User: An arginine on one of the target's helices meets several binder side chains at once. The target is a NIPSNAP family protein from Streptomyces, possibly a single domain of it, and the binder is a nanobody.

Target: MITCVVEYTIDAAKIDAFERFAERWMTLVEEHGGTHHGYFLPAEGASDKALALFSFPSLAAYERYRELFGRHPDFVAADRIRDDSGCVLRYERTFMRPLLPRRD

Starting binder: EVQLQASGGGLVQPGGSLRLSCAASGIIFSAMEFSWYRQAPGKQREVVATITSSSSAAYQDSVEGRFTISRDMAKNTVYLQMNSLKPEDTAVYFCNAFDESGRGGDYWGQGTQVTVSS

Predicted starting complex, target first:
């Protein structure tokens, strides 16, 4: 199992658009083989940093999800929210091995 | 024009090592996510390793601990160091570059043959 950690630098003036983008993206991950652990938005400290965490059972599952970028209509629609608003200025994606609390 | 040129394949004995190289041009190298894929005869192409634009790597379970993906920003080159090679690693290996930054593309190199045989 691998976890994707995405660190965003956002335009704070466009937080509402970023939230719409994030809500769409959480659904896309869940529909396409992943488990989304949530977006974490600015509260105290830096006003332009956000974090997203989501996991896939394997690199192959991540790759099948990635192949939909720019092709699947729902992914394209979510990207339009980001691109039309300019809410994301920069991002970095890191793979990590998850150590998650037990849920059952 | 975007070009990805994979090289470094060859014939090697089981337990041996090879290093594959993928030289990239015509892209913003630092913004790309790179992957190595392989395809054995009669099988579907499969992802082997991926390195993010922040140099974070992930591996297919069957190669983790034996293969290492890396990149050299000065040479615009991605590497796959393959150690402890097994006959089941025999395949054509392809490099892939992926850019989701809004100027996106999904680019493929020509393959390089790796054969692990006695």
């Amino acid at each position: 199992m691998i976890t994707c950690v995405v660190e965003y630098t956002i335009d704070a003036a466009k937080i509402d658009a970023f939230e719409r983008f994030a809500e769409r993206w959480m659904t896309l991950v869940e529909e396409h083989g992943g488990t989304h652990h949530g977006y974490f938005l600015p509260a105290e400290g830096a006003s332009d940093k956000a974090l997203a965490l989501f996991s896939f059972p394997s690199l192959a599952a991540y790759e099948r999800y990635r192949e939909l970028f720019g092709r699947h209509p729902d992914f394209v629609a979510a990207d339009r929210i980001r691109d039309d608003s300019g809410c994301v200025l920069r991002y970095e994606r890191t793979f990590m091995r998850p150590l998650l609390p037990r849920r059952d | 024009e975007v070009q990805l040129q994979a090289s470094g394949g060859g014939l090697v004995q089981p337990g041996g090592s090879l290093r594959l190289s993928c030289a990239a041009s015509g892209i913003i190298f630092s913004a790309m996510e790179f992957s190595w894929y392989r395809q054995a005869p009669g099988k579907q192409r499969e992802v082997v390793a991926t390195i993010t634009s922040s140099s974070s790597a992930a591996y297919q379970d069957s190669v983790e601990g034996r293969f290492t993906i890396s990149r050299d920003m000065a040479k615009n080159t991605v590497y796959l160091q393959m150690n402890s090679l097994k006959p089941e690693d025999t395949a054509v290996y392809f490099c892939n570059a992926f850019d989701e930054s809004g100027r996106g593309g999904d680019y493929w190199g020509q393959g390089t043959q790796v054969t692990v045989s006695s």

What surrounds that arginine?

Advisor: Every structure and outcome here is computed, with nothing measured in a lab. Numbering runs sequentially along each chain, not by an antibody scheme. The arginine is the target's Arg66, met by binder Glu33, Ser35, Tyr37, Asn96 and Phe98. Nearby, the binder's CDR2 loop lies along the target strand carrying Arg93 and Phe95. Each step mutates the incumbent, the best binder so far.

User: True or false: isoleucine in place of Glu100 and phenylalanine in place of Asp106 change predicted binding very little.

Advisor: False; it deteriorates sharply. These CDR3 acids form salt bridges with the target's Arg93 and Arg71, respectively. With both hydrophobic, no reliable complex emerges. Lost charge pairing is a plausible cause.

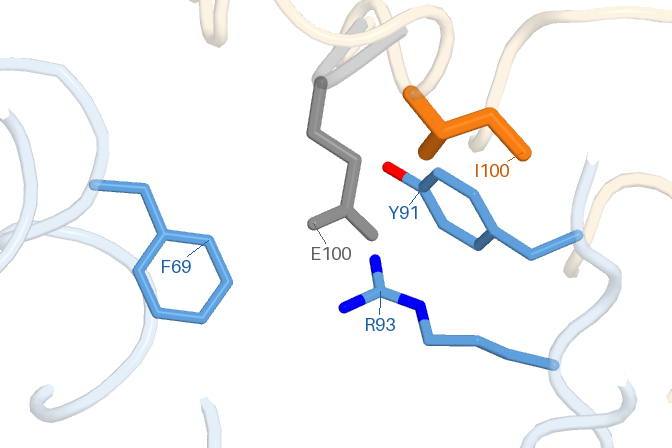
Isoleucine in place of Glu100 near target Tyr91 and Arg93, with the old side chain gray, the new orange and the target's residues blue. Here and below, any dashes link polar atoms that lie close in one sampled model; the discussion ignores those that don't recur across predictions.

User: With asparagine in place of Gly102, is binding predicted to be more or less avid?

Advisor: More avid. This CDR3 glycine has no lasting contact, and asparagine only brushes the target's Phe69 and Gly70. That hardly explains the gain, though the loop may become less floppy. Asn102 joins the incumbent.

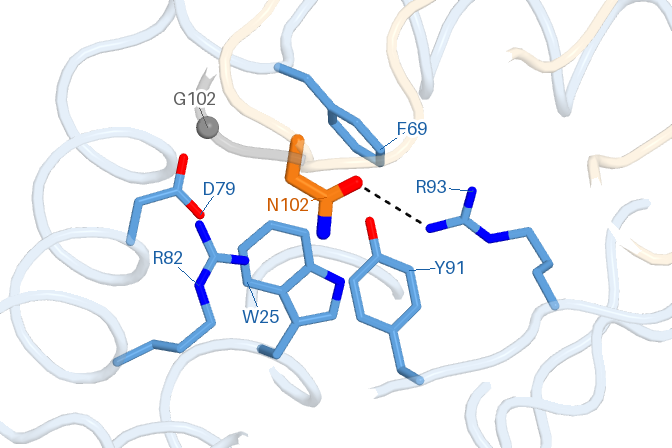
Asparagine in place of Gly102, with the old binder overlaid on the new pose, near target Phe69, Asp79 and Arg82.

User: Does glutamine in place of Ser53 make a better predicted binder?

Advisor: No, a comparable one. The CDR2 serine makes no consistent contact, and the longer glutamine merely grazes the target's Tyr91 and Arg93. Serine stays.

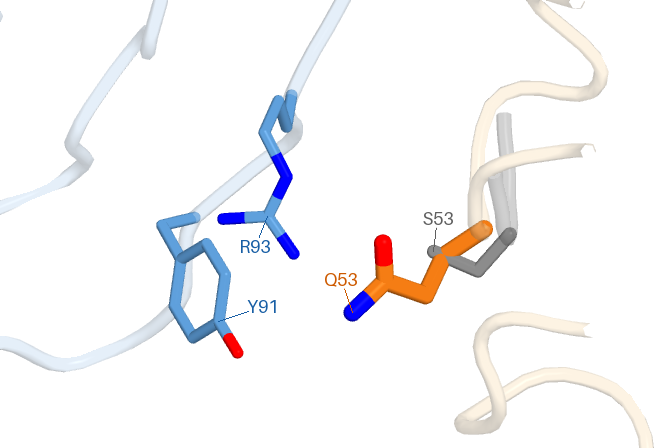
Glutamine in place of Ser53, beside target Tyr91 and Arg93.

User: True or false: glutamate in place of Phe98 and serine in place of Glu100 barely alter predicted binding.

Advisor: False; it falls steeply. In CDR3, Phe98 rests against the target's Arg66 and Phe69. Glutamate pairs with Arg66 but sits near the target's Glu63, a like charge. Ser100 makes a backbone hydrogen bond to target Tyr91, while binder Glu33 loses target Tyr62. Repulsion and lost aromatic packing may both contribute.

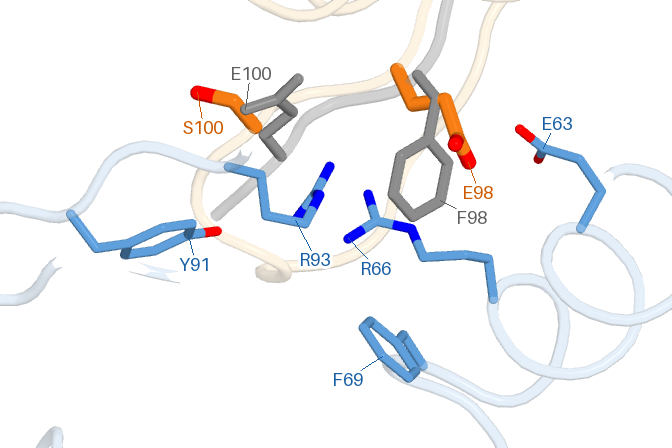
Glutamate in place of Phe98 and serine in place of Glu100, among target Glu63, Arg66, Phe69 and Tyr91.

User: Is modelled binding stronger or weaker with glutamine in place of Glu33 and phenylalanine in place of Asn102?

Advisor: Weaker. Glu33, in CDR1, bridges the target's Arg66 and Arg93, whereas neutral glutamine hydrogen-bonds to target Glu63. Phe102 settles against target Arg82, and binder Ser35 and Asn96 release Arg66. The lost charge is a suspect, but neither mutation is isolated.

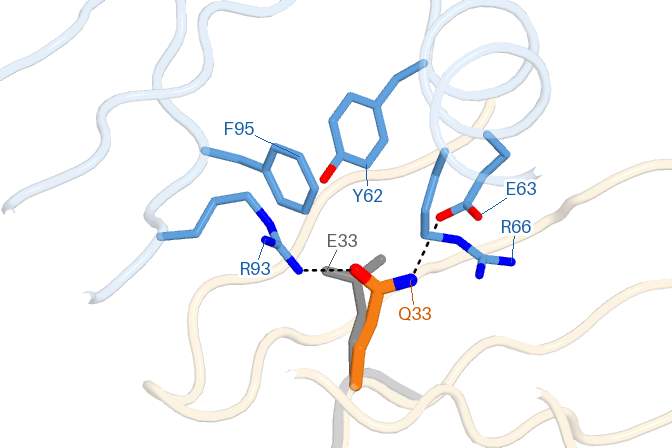
Glutamine in place of Glu33, among target Tyr62, Glu63, Arg66 and Arg93.

User: Is the variant with threonine in place of Ser56 predicted to be better?

Advisor: No, worse. Both residues, in CDR2, lie against the target's Thr94 and hydrogen-bond to the backbone of its Phe95. Binder Ser54 even gains a bond to Thr94, so the contacts leave the loss unexplained.

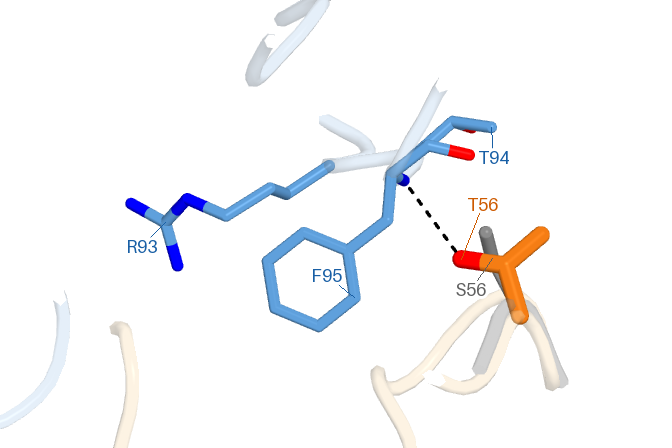
Threonine in place of Ser56, beside target Thr94 and Phe95.

User: True or false: phenylalanine in place of Ser56 has little predicted effect.

Advisor: False; predicted binding deteriorates badly, with no dependable pose. The ring lacks serine's hydroxyl and is much larger. Together with threonine's result, this suggests little room against the target strand.

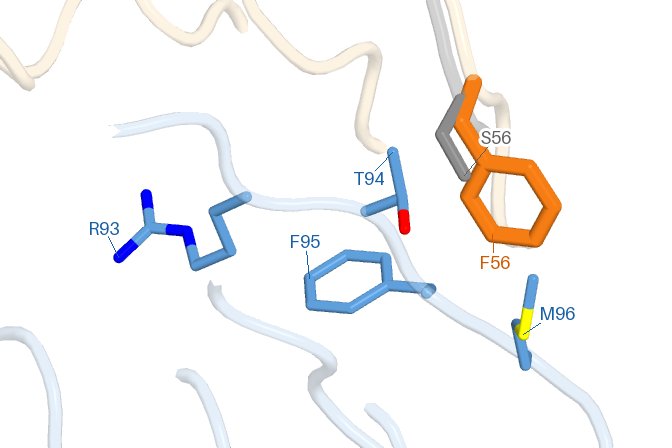
Phenylalanine in place of Ser56, near target Thr94, Phe95 and Met96.

User: Do arginine in place of Asn102 and tyrosine in place of Gly104 raise or lower predicted avidity?

Advisor: Neither. Both original CDR3 residues skim the target's Phe69 and Gly70. Arginine finds no stable partner, tyrosine leans on Gly70, and binder Ser35 loses its bond to target Arg66. This edge seems tolerant, and the incumbent stands.

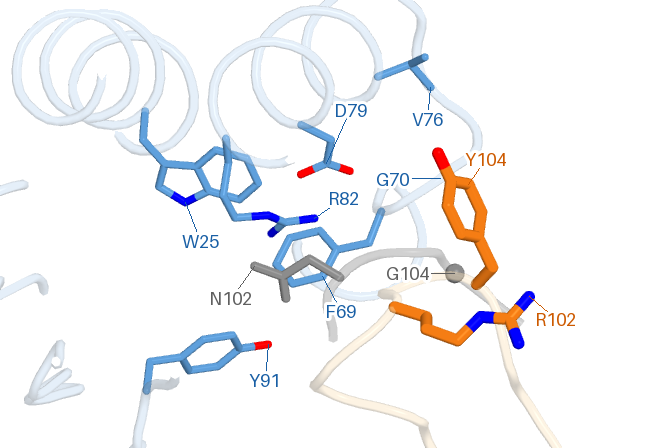
Arginine in place of Asn102 and tyrosine in place of Gly104, near target Phe69, Gly70 and Asp79.

User: Is isoleucine in place of Ala58 a predicted improvement?

Advisor: No, it fares worse. This CDR2 alanine touches the target's Phe95. Isoleucine also reaches target Ile2 and Leu59, but binder Thr50 loses Leu59. The hydrophobic chemistry matches, so the extra bulk may be crowding a neighbour.

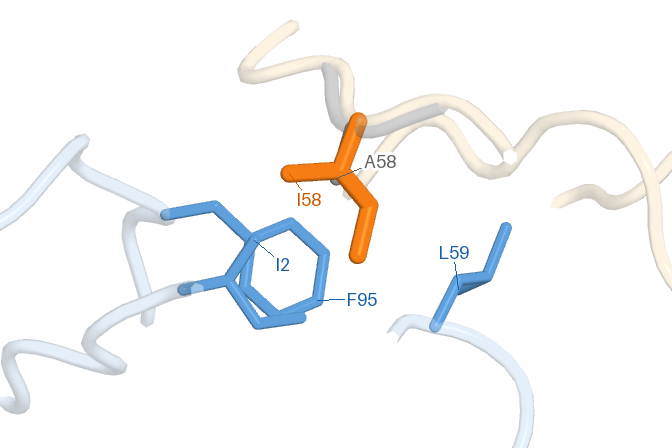
Isoleucine in place of Ala58, against target Ile2, Leu59 and Phe95.

User: True or false: valine in place of Ser35 and threonine in place of Ser56 leave predicted binding much the same.

Advisor: False; it drops sharply, and the binder cannot be placed reliably. Valine removes the CDR1 hydroxyl that bonds to the target's Arg66. Thr56 alone costs less, so valine probably adds harm, perhaps through its branched shape.

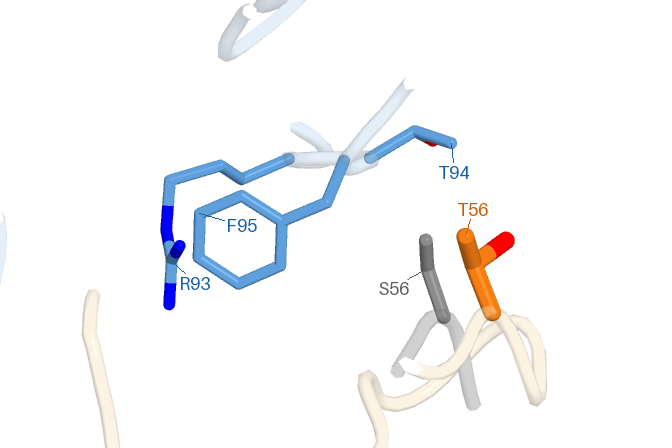
Threonine in place of Ser56, near target Arg93, Thr94 and Phe95.

User: With tyrosine in place of Asp99 and methionine in place of Ser101, is the modelled grip tighter or looser?

Advisor: Tighter. The original CDR3 pair hardly engages the target. Tyrosine now lies against the target's Tyr91, methionine covers its Arg82, Val88 and Tyr91, and binder Glu100 gains a salt bridge to Arg82. Covering this partly hydrophobic patch probably helps. Both mutations are carried forward.

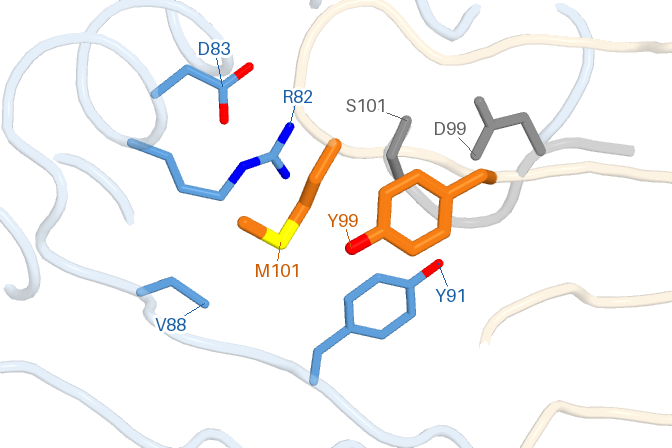
Tyrosine in place of Asp99 and methionine in place of Ser101, by target Arg82, Val88 and Tyr91.

User: Do glutamine in place of Ser53 and lysine in place of Ser54 give a better predicted binder?

Advisor: Yes. Gln53 hydrogen-bonds to the target's Tyr91 and takes over the bond from Ser54 to the backbone of target Arg93. Lys54 forms a salt bridge with target Glu92. Binder Glu33 shifts from target Tyr62 and Arg66 toward Tyr91. Glutamine alone makes no difference on the earlier incumbent, so it may need the lysine or the altered CDR3. Both are kept.

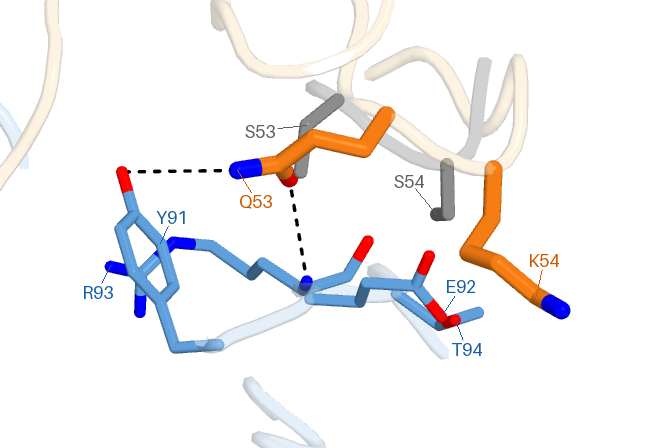
Glutamine in place of Ser53 and lysine in place of Ser54, along target Tyr91, Glu92 and Arg93.

User: True or false: aspartate in place of Phe98 hardly changes predicted binding.

Advisor: False; it deteriorates greatly, leaving no credible pose. Aspartate might pair with the target's Arg66, but it cannot cover Arg66 and Phe69 as the ring does. This single mutation suggests that packing matters more here than an opposite charge.

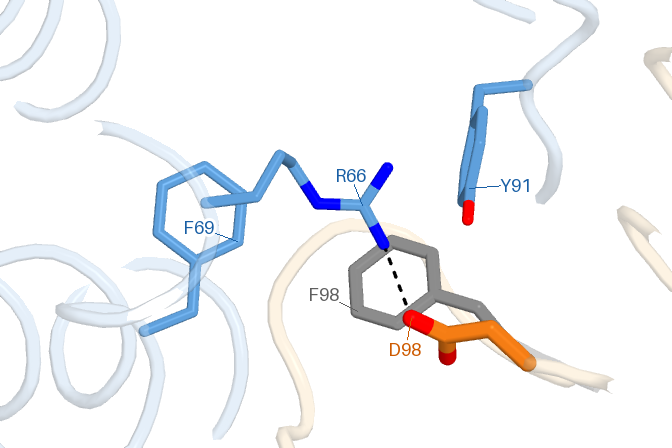
Aspartate in place of Phe98, near target Arg66 and Phe69.

User: Is binding expected to be more or less avid with alanine in place of Lys54 and valine in place of Tyr99?

Advisor: Less avid. Alanine still touches the target's Glu92 but forms no salt bridge, and valine scarcely reaches target Tyr91. Binder Glu33 also leaves Tyr91. Either lost interaction could account for the decline.

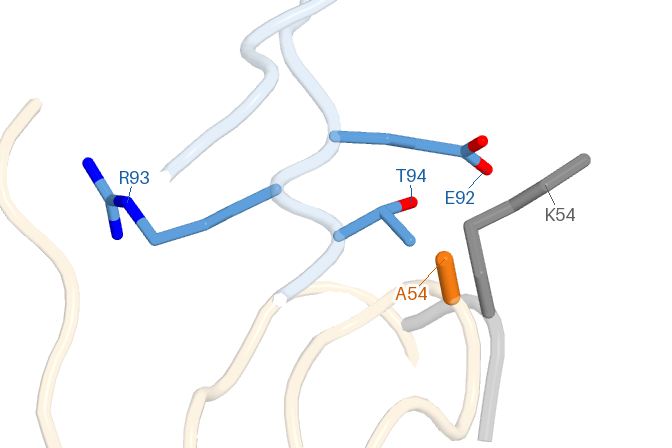
Alanine in place of Lys54, beside target Glu92.

User: Is asparagine in place of Asp106 predicted to bind better?

Advisor: No, about the same. Asp106 now pairs with the target's Arg66, which asparagine only grazes. Binder Glu100 picks up target Arg82, possibly compensating. The bridge from Asp106 looks dispensable, though aspartate stays.

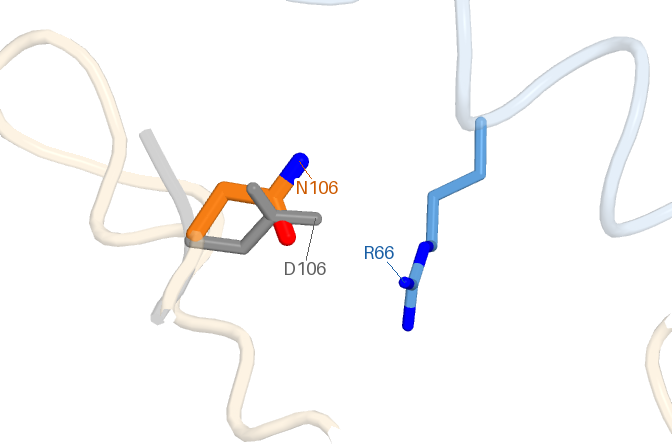
Asparagine in place of Asp106, beside target Arg66.

User: True or false: methionine in place of Thr52 and glutamine in place of Met101 make little predicted difference.

Advisor: False; predicted binding weakens. In CDR2, Met52 touches more of the target but loses threonine's hydrogen bond to the backbone of target Arg93. Gln101 keeps methionine's packing and adds a bond to the backbone of target Val88. Position 52 is thus the likelier cause, though it is not isolated.

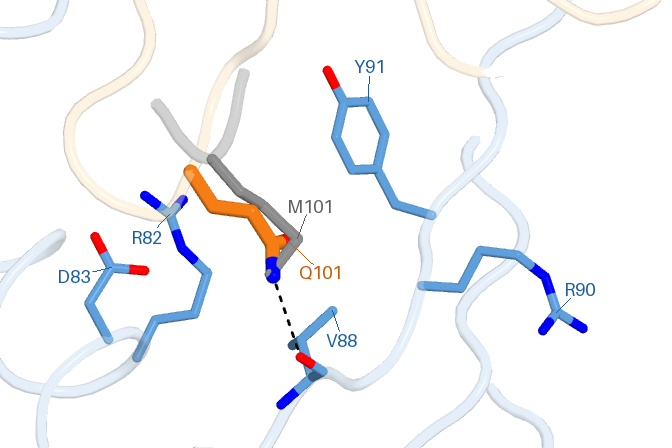
Glutamine in place of Met101, among target Arg82, Val88 and Tyr91.

User: Do aspartate in place of Tyr59 and aspartate in place of Glu100 strengthen or weaken predicted binding?

Advisor: They weaken it greatly, and no trustworthy pose remains. Binder Tyr59, in CDR2, only brushes the target's Leu59, while Glu100 contacts the target's Phe69, Tyr91 and Arg93. Aspartate may be too short to do the same, or losing the tyrosine may unsettle the nanobody itself.

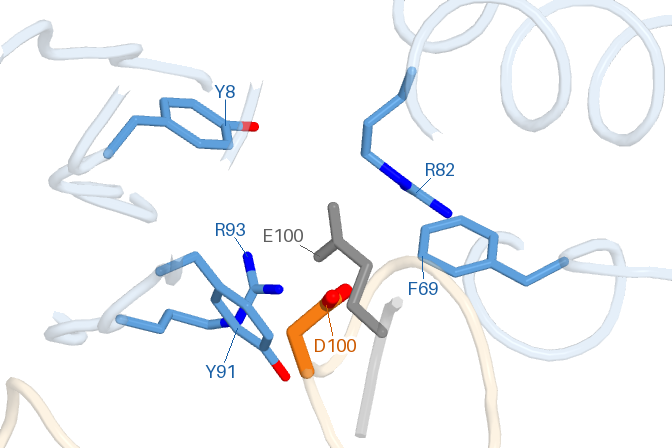
Aspartate in place of Glu100, overlaid on the earlier design's pose, near target Phe69, Tyr91 and Arg93.

User: Do glutamate in place of Phe98 and phenylalanine in place of Tyr99 improve predicted binding?

Advisor: No, it is far worse, with no convincing complex. Phe99 keeps a ring that could meet the target's Tyr91, so suspicion falls on Glu98, in line with the other acids tried there.

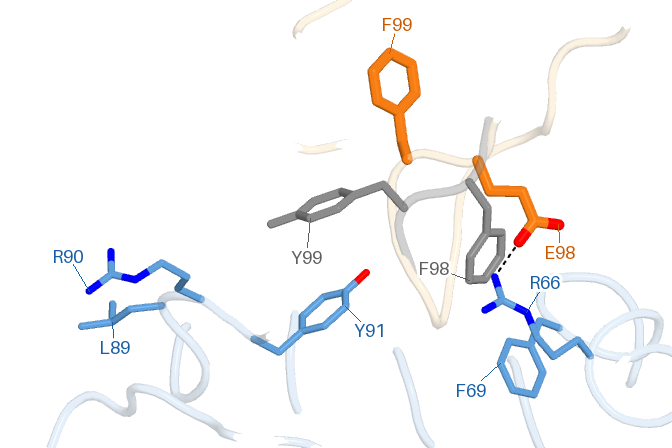
Glutamate in place of Phe98 and phenylalanine in place of Tyr99, near target Arg66, Phe69 and Tyr91.

User: True or false: serine in place of Met101 changes predicted binding very little.

Advisor: True. Serine gives up the packing against the target's Arg82, Val88 and Tyr91 and makes only glancing contacts. This hints that Tyr99 supplies more of their joint gain. Methionine remains.

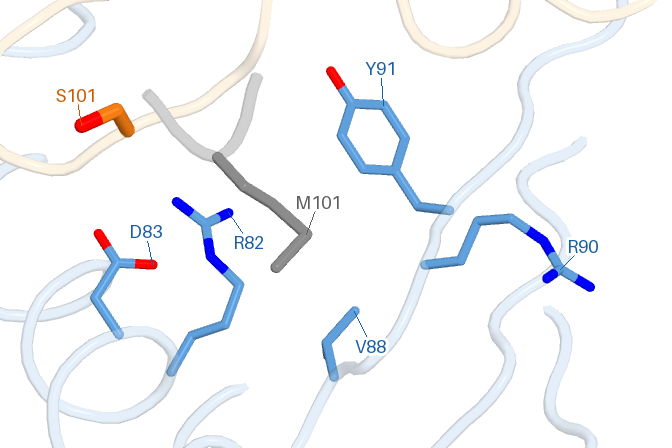
Serine in place of Met101, near target Arg82, Asp83, Val88 and Tyr91.

User: Which design is best overall?

Advisor: The incumbent carrying Gln53, Lys54, Tyr99, Met101 and Asn102, which is predicted to bind far better than the start.

Final binder: EVQLQASGGGLVQPGGSLRLSCAASGIIFSAMEFSWYRQAPGKQREVVATITQKSSAAYQDSVEGRFTISRDMAKNTVYLQMNSLKPEDTAVYFCNAFYEMNRGGDYWGQGTQVTVSS

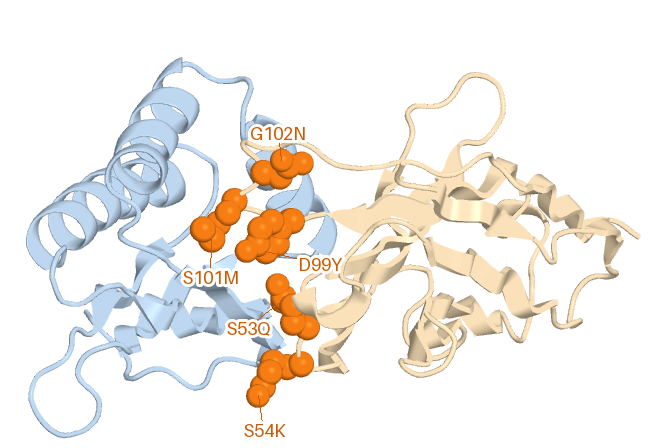
The whole final complex, target pale blue and binder pale orange, with side chains that differ from the start as orange spheres.

User: What does this target want from a binder?

Advisor: The predictions favor an aromatic ring at binder position 98, against the target's Arg66 and Phe69, and glutamates at 33 and 100 near its Arg93, though those glutamates are only ever changed alongside other residues. Along the target strand, they favor small hydrogen-bonding side chains at 52 and 56, and Gln53 with Lys54 facing its Tyr91 and Glu92. Tyr99 appears useful against Tyr91, and asparagine beats glycine at 102. Binder Tyr37, Val47, Thr50 and Asn96 also hold the site but are never varied, while 101, 104 and 106 look tolerant.

The predictions disfavor acids at 98, extra bulk at 56 or 58, and probably valine at 35 and methionine at 52. More contacts alone do not reliably make a better predicted binder.